Side-chain changes in a minibinder against a Segetibacter response regulatory domain

A surface that places exposed hydrophobic side chains beside acidic and basic ones poses a chemical problem: a binder has to cover the nonpolar groups without burying a charge that lacks a partner. The target here, a response regulatory domain-containing protein from Segetibacter, presented such a surface to a helical minibinder of 75 residues.

Target sequence: MGLGTVFEEQVEVTAKPRSMTNNVYKDAYPGLLEKVVLSVDDNEMNQLVIAKIMTNAGMKTVTVPNGAEAIKKLKEGLKPDFILMDLEMPVMNGMEASEFIRRNISSQIPIIINSGSVSDVQKWRLRRLGIDEFLEKPYSMKDVFSKLSKYAAVCPA

Starting binder sequence: QKEEEFRKAFKELYRSAGDPKGKIFVLTFMQLFELYLENDGDEEERESTRRVMEKNMKKHGFSPSDFEEIFRLFQ

This is the structural model for those sequences.
């Protein structure tokens, strides 16, 4: 029942080491350098956090507020190395966007789902689309980079 | 020092949040503060970030008084 203790633990997980340079993350995850993330989330604060986190590994971020805008960017020629997809968004939710991308744009671009709650039905649908990586909010830098680096090592292009 | 004051203020906001989404919001807010509002951006970026933070605190039902101590320290 130590809510203050839980806070301190979660702060520790998300904290940036102040005595270290940004090179720590670039050195630990060299396969991420210069990679492009398409971040799809309607929450402005989450987008600012993710953009800054990606900068720490030398990555570039393109941010959009919903699935329809993500599809627009992809149709306009954006070739991201990864897509971070929130499921709960207005206009077009993340399930709809993920299905469209897999059917019409790319069967290969890694899509990582950032949602706090995914039903068993949603998980089965996502897995049939080749999507089974999940992130919890708030984002841990180490968790984000470790998950992305799995796909950078497997797919050099 | 300011870092300790900020953590104390966020710890109190965390404890006052009534549900898991509110607690996640507070942690994200603190993370954003640490990423942008320390010496990592110019004044325009800091002001833009501050406006986003204030807007989102209001959306999550936090009062202006919950903000004032934190933003005074930010200025």
């Amino acid at each position: 029942m130590g809510l203050g203790t839980v806070f301190e633990e979660q702060v520790e997980v998300t904290a940036k080491p102040r005595s270290m340079t940004n090179n720590v993350y670039k050195d630990a995850y060299p396969g991420l350098l210069e990679k492009v993330v398409l971040s799809v989330d309607d929450n402005e604060m989450n987008q600012l956090v993710i953009a800054k986190i990606m900068t720490n590994a030398g990555m570039k971020t393109v941010t959009v507020p919903n699935g329809a805008e993500a599809i627009k960017k992809l149709k306009e020629g954006l070739k991201p190395d990864f897509i971070l997809m929130d499921l709960e968004m207005p206009v077009m939710n993340g399930m709809e966007a993920s299905e469209f991308i897999r059917r019409n744009i790319s069967s290969q671009i890694p899509i990582i789902i950032n949602s706090g709650s995914v039903s068993d039905v949603q998980k089965w649908r996502l897995r049939r689309l080749g999507i089974d990586e999940f992130l919890e909010k708030p984002y841990s830098m180490k968790d984000v980079f470790s998950k992305l680096s799995k796909y950078a090592a497997v797919c050099p292009a | 020092q300011k870092e300790e004051e900020f953590r104390k203020a966020f710890k109190e906001l965390y404890r006052s949040a009534g549900d898991p989404k509110g607690k996640i919001f507070v942690l994200t807010f603190m993370q954003l503060f640490e990423l942008y509002l320390e010496n990592d951006g110019d004044e325009e970026e800091r002001e833009s970030t501050r406006r986003v933070m204030e807007k989102n605190m209001k959306k999550h039902g936090f009062s202006p008084s919950d903000f004032e101590e934190i933003f005074r320290l930010f200025q």

All structures and changes in binding were predicted by computation, and none was checked by experiment. Each mutant was made from, and compared with, the best design so far. Residues belong to the binder unless identified as the target's.

Q31->H/D40->G/T49->M was predicted to be severely damaging. Q31, on the second helix, had lain against target T14 and V49 and hydrogen-bonded to the backbone of target Y139, while D40 and T49 only grazed the target. The mutant could not be placed reliably, so no single mutation could be blamed.

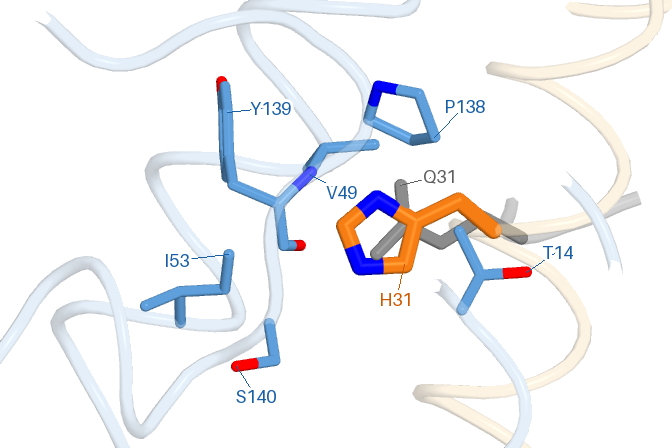
Q31->H near target T14, V49 and Y139, with the old side chain gray, the new one orange and target residues blue. The close-ups each come from a single predicted structure, whose polar contacts are dashed; the discussion ignores those that don't recur across predictions.

T28->S/F29->M/S48->A was predicted to be advantageous and became the best design so far. Positions 28 and 29 stayed against target M45, and the smaller serine added a hydrogen bond to target N46; position 48 made no lasting contact. The binder shifted, bringing L35 onto target I53 and M141 and drawing L27 away from target Q10 and P138. The new bond and packing plausibly outweighed such losses.

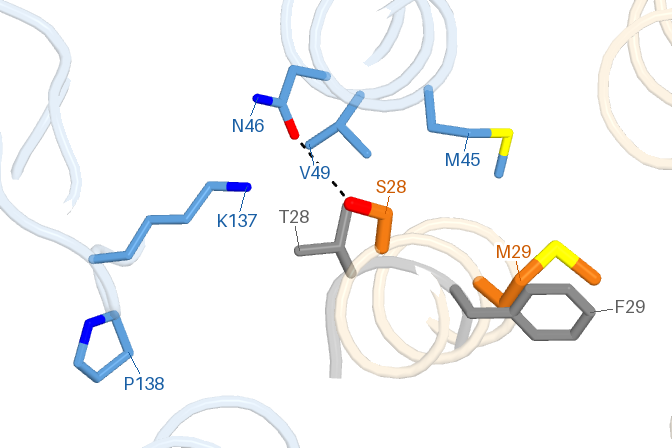
T28->S/F29->M with target M45, N46 and V49.

For Y14->R/V52->L/K55->S, the predicted effect was highly damaging. On the third helix, V52 had rested on target E44 and L48, and K55 had formed a salt bridge with that glutamate. Position 14 had no stable contact. No dependable binding mode emerged, perhaps because serine removed the charge pair or leucine crowded the site.

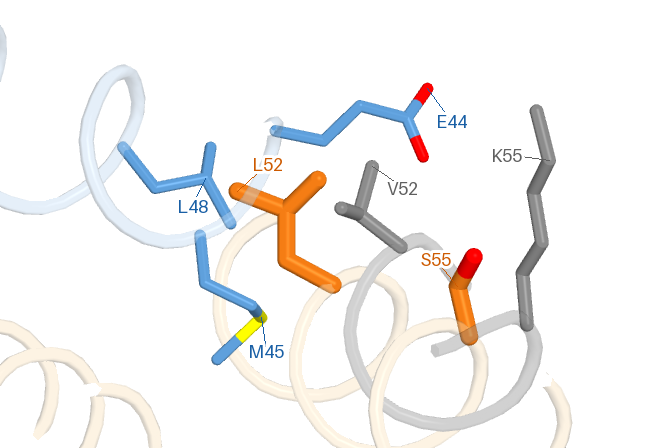
V52->L/K55->S overlaid on the earlier pose, with target E44, M45 and L48.

K23->Y/Y36->R/N56->L was also predicted to be strongly damaging, and the binder's placement became uncertain. Y36 had leaned on target K52, and N56 had hydrogen-bonded to target E44, whereas K23 had no regular partner. Arginine beside a lysine, or leucine's inability to keep the hydrogen bond, could have been responsible.

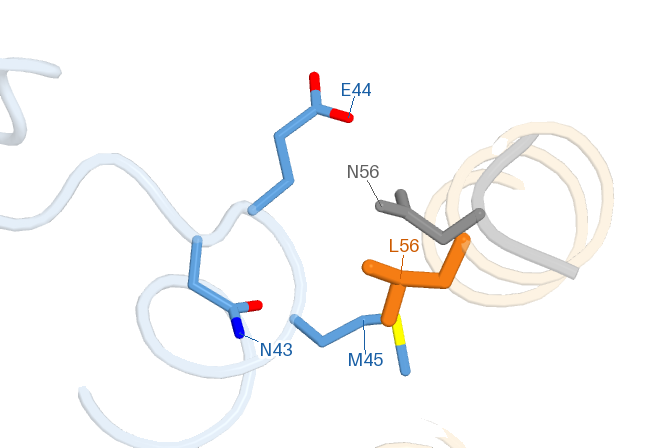
N56->L overlaid on the earlier pose, with target N43, E44 and M45.

The prediction for K21->A/V52->T was severely damaging, with no credible complex. Only V52 had been in steady contact, with target E44 and L48. Threonine resembles valine in shape but exchanges a methyl for a hydroxyl, which may have suited the target leucine poorly, although a contribution from K21->A was not excluded.

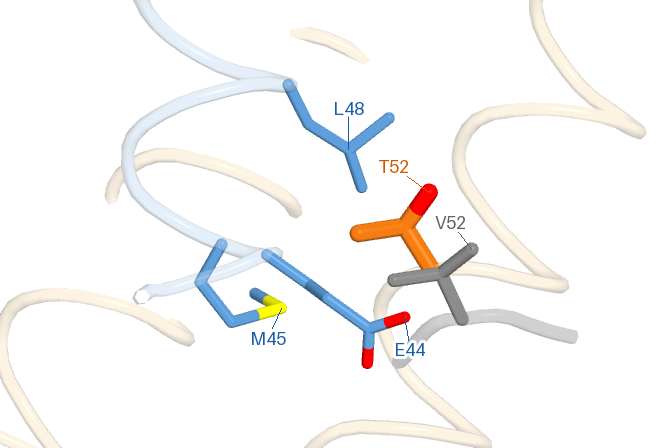
V52->T overlaid on the earlier pose, with target E44, M45 and L48.

D40->G/G41->A, predicted to be advantageous, was carried forward. In the loop after the second helix, position 40 exchanged a salt bridge with target R18 for a backbone hydrogen bond to target K52, while position 41 stayed marginal. Moving the flexible glycine may have let the loop turn differently. As the binder shifted, K21 paired with target D42 and E45 settled against target K52, though N39 lost its backbone hydrogen bond to that lysine.

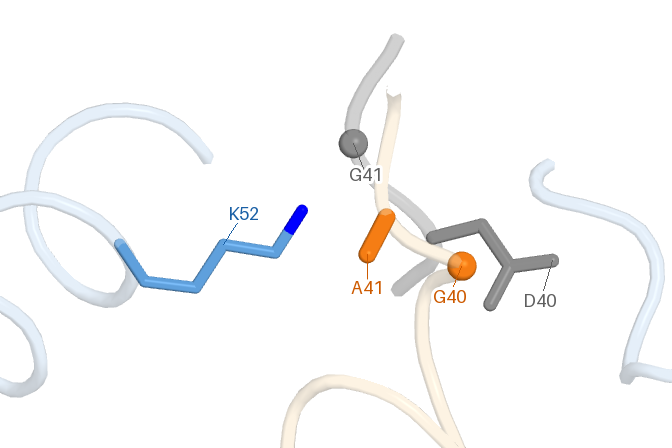
D40->G/G41->A beside target K52, with the old binder overlaid on the new pose.

E5->Y/A48->M/E69->Q was predicted to be tolerated, without benefit, and was not kept. The binder moved and the longer methionine reached target L48, which alanine had only brushed. Positions 5 and 69 remained off the interface. The extra peripheral packing apparently counted for little.

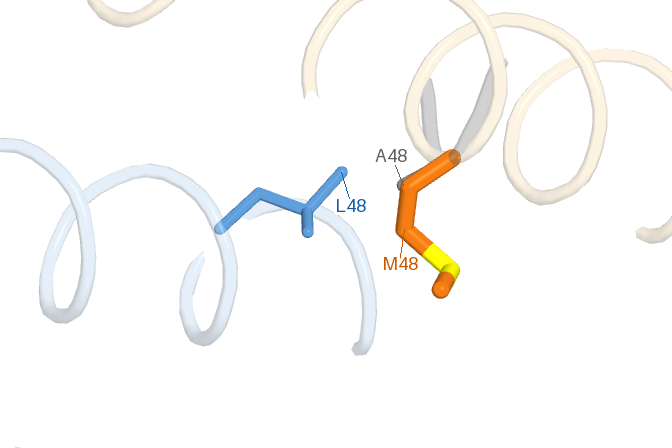
A48->M beside target L48, with the old binder overlaid on the new pose.

With Q31->R/E45->R/L73->H came a strongly damaging prediction and no well-defined complex. E45 had formed a salt bridge with target K52, so reversing its charge probably introduced repulsion. Arginine at 31 may also have fitted poorly where glutamine met target V49 and Y139. L73 had lain outside the interface.

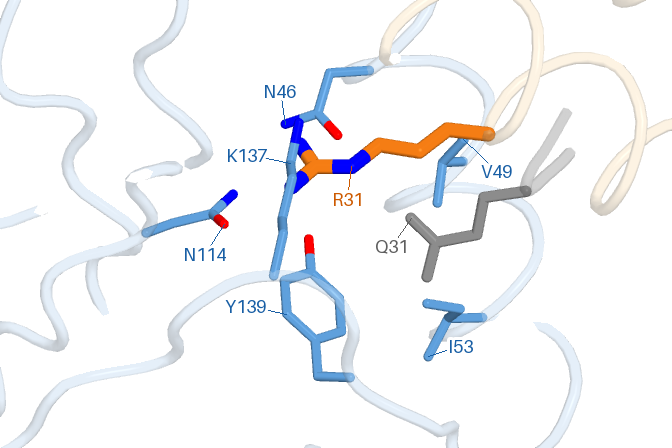
Q31->R overlaid on the earlier pose, with target V49, K137 and Y139.

L32->E/N39->E/L73->F was predicted to be highly damaging. L32 had covered target L48 and V49, while N39 made only glancing contacts. The mutant had no reliable placement, and the cost of burying a carboxylate against those hydrophobic residues was a likely, though not isolated, cause.

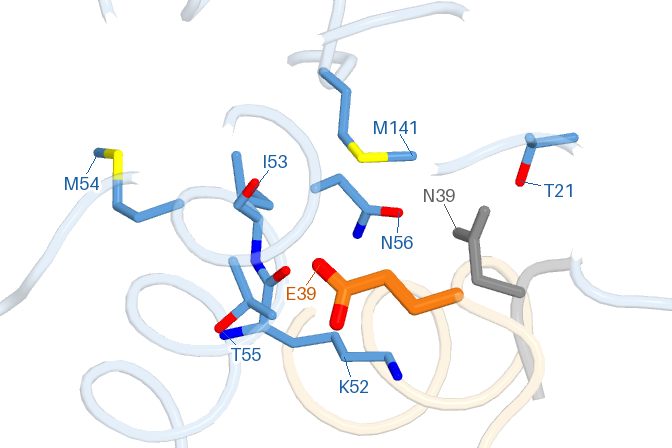
N39->E overlaid on the earlier pose, with target T21, K52, N56 and M141.

A severely damaging effect was predicted for F25->R/L35->Q. F25 had sat on target M45, and L35 against target K52, I53 and M141. Both mutations put polar groups where nonpolar ones had packed, and either might explain why no convincing complex was found.

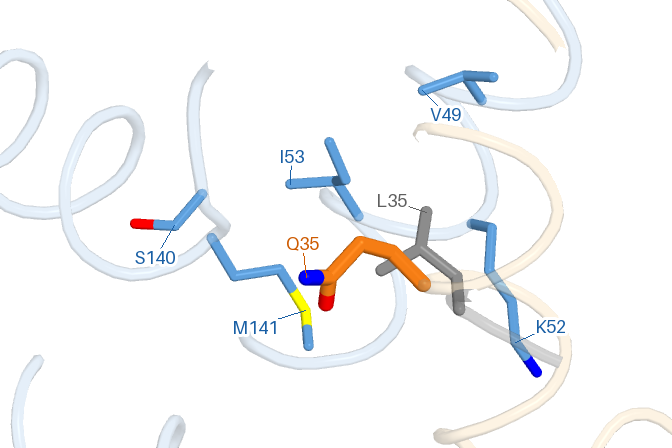
L35->Q overlaid on the earlier pose, with target K52, I53 and M141.

E5->R/L73->K was predicted to be neutral, leaving the best design so far unchanged. These positions, on the first and fourth helices, had no persistent contact before or after, which probably explains their indifference to positive charge.

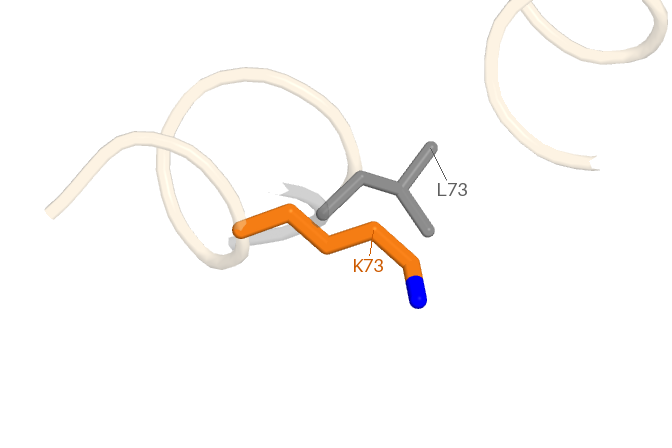
L73->K, with the old binder overlaid on the new pose and no target residue near enough to draw.

Y36->D/E69->L/R72->M was predicted to be strongly damaging. Aspartate formed a salt bridge with target K52 in place of tyrosine's packing, but the binder shifted, breaking the G40 hydrogen bond to that lysine and the K21 pairing with target D42. Positions 69 and 72 stayed clear of the target, suggesting that the new charge pair was a poor substitute for the ring.

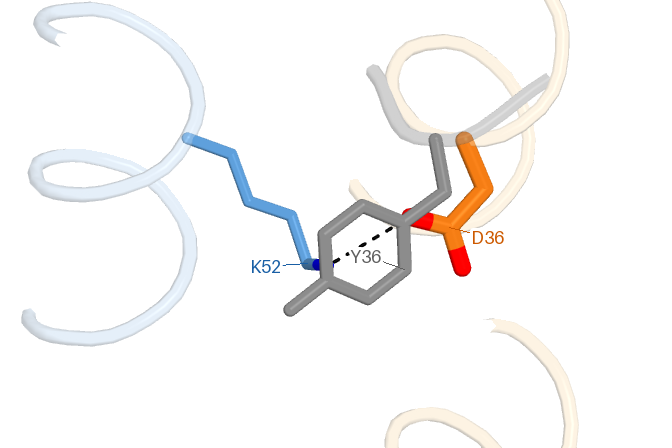
Y36->D beside target K52.

In the prediction, K21->R/M29->G/L73->I was tolerated, but it offered no gain and was not retained. Arginine preserved the salt bridge with target D42, and position 73 again had no partner. Glycine gave up most of the contact with target M45, but M53 now packed there, possibly compensating.

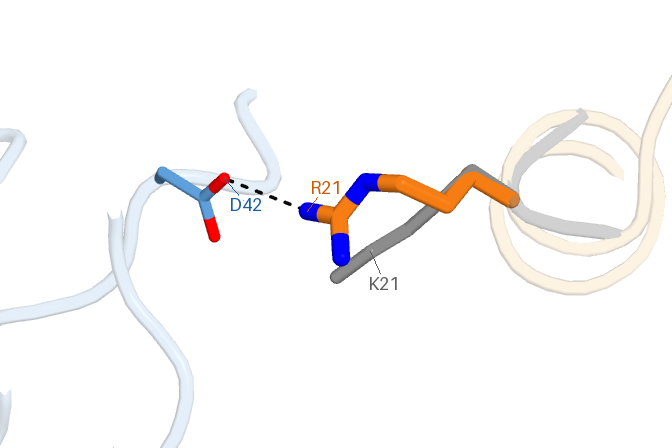
K21->R beside target D42, with the old binder overlaid on the new pose.

I24->K/Q31->H/M53->Y was predicted to be advantageous and was adopted. Whereas I24 had scarcely reached target N43, lysine formed a salt bridge with target E88, a plausible source of the gain. H31 lost glutamine's hydrogen bond but packed against both target V49 and Y139, and position 53 only skimmed target M45. Both Q31->H and D40->G had now appeared in improved designs, so the first mutant's result may have reflected T49->M or the different surrounding sequence.

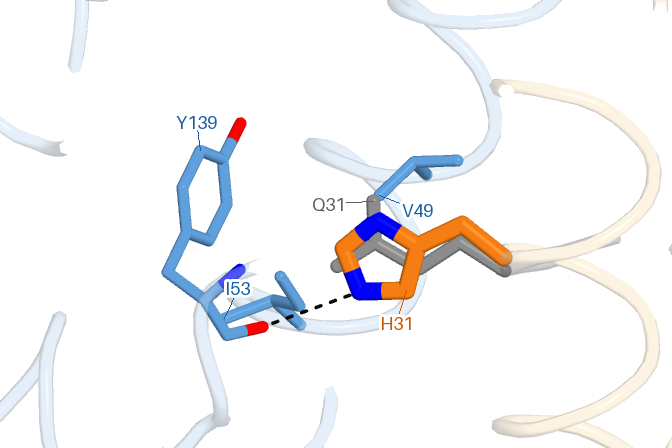
Q31->H with target V49, I53 and Y139.

G40->L/E45->Y/K55->L was predicted to be highly damaging. The hydrogen bond and salt bridge to target K52 disappeared, as did the salt bridge to target E44. The binder took up a different pose, with Y45 just brushing target V13, suggesting that these polar links had together helped to orient it.

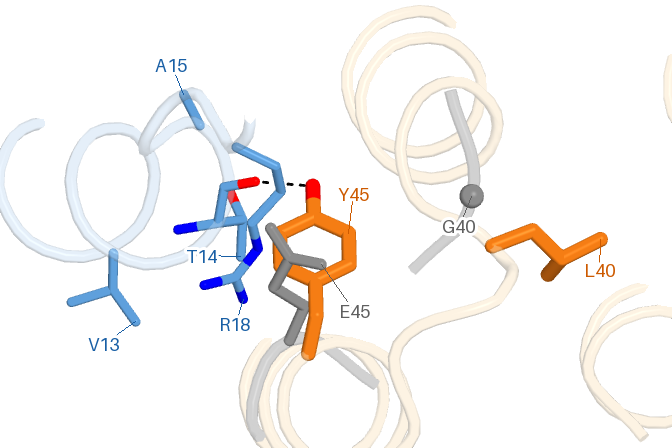
G40->L/E45->Y with target V13, T14, A15 and R18, the old binder overlaid on the new pose.

For L32->V/K55->R, the predicted effect was damaging, though less so. Valine still met target L48 and V49 and added target M45, and arginine kept the salt bridge with target E44 but no longer packed against it. The contacts did not clearly explain the decline.

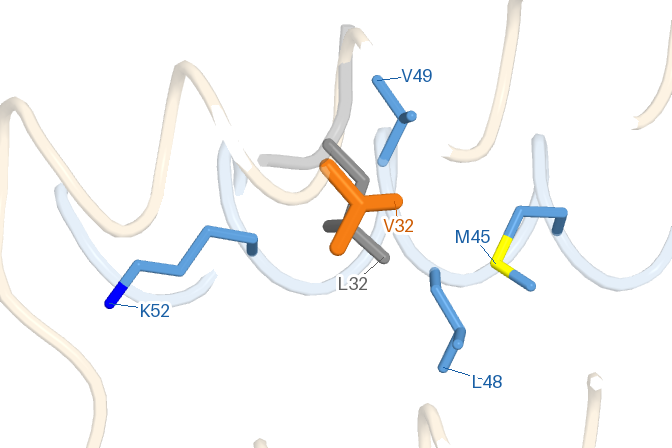
L32->V with target M45, L48, V49 and K52.

The best design overall carried I24->K/T28->S/F29->M/Q31->H/D40->G/G41->A/S48->A/M53->Y and was predicted to bind far better than the starting design.

Final binder sequence: QKEEEFRKAFKELYRSAGDPKGKKFVLSMMHLFELYLENGADEEEREATRRVYEKNMKKHGFSPSDFEEIFRLFQ

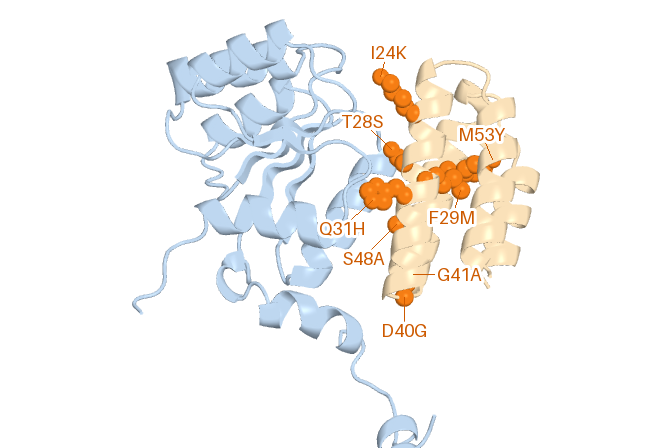
The final complex, with the target pale blue, the binder pale orange and side chains that differ from the start as orange spheres.

Overall, the predictions favored a largely nonpolar face on the second helix: F25 and the more dispensable M29 on target M45, H31 on target V49 and Y139, L32 on target L48 and V49, L35 on target I53 and M141, and Y36 on target K52. V52 extended this face from the third helix. Around it, they favored complementary charges, with K21, K24 and K55 facing target D42, E88 and E44, respectively, and E45 facing target K52, supported by hydrogen bonds from S28, N56 and the G40 backbone. Although mutations were only assessed in groups, the predictions argued against polar replacements at 25, 32 and 35, charged ones at 36, a larger or more polar residue at 52, and loss of the salt bridges at 45 and 55.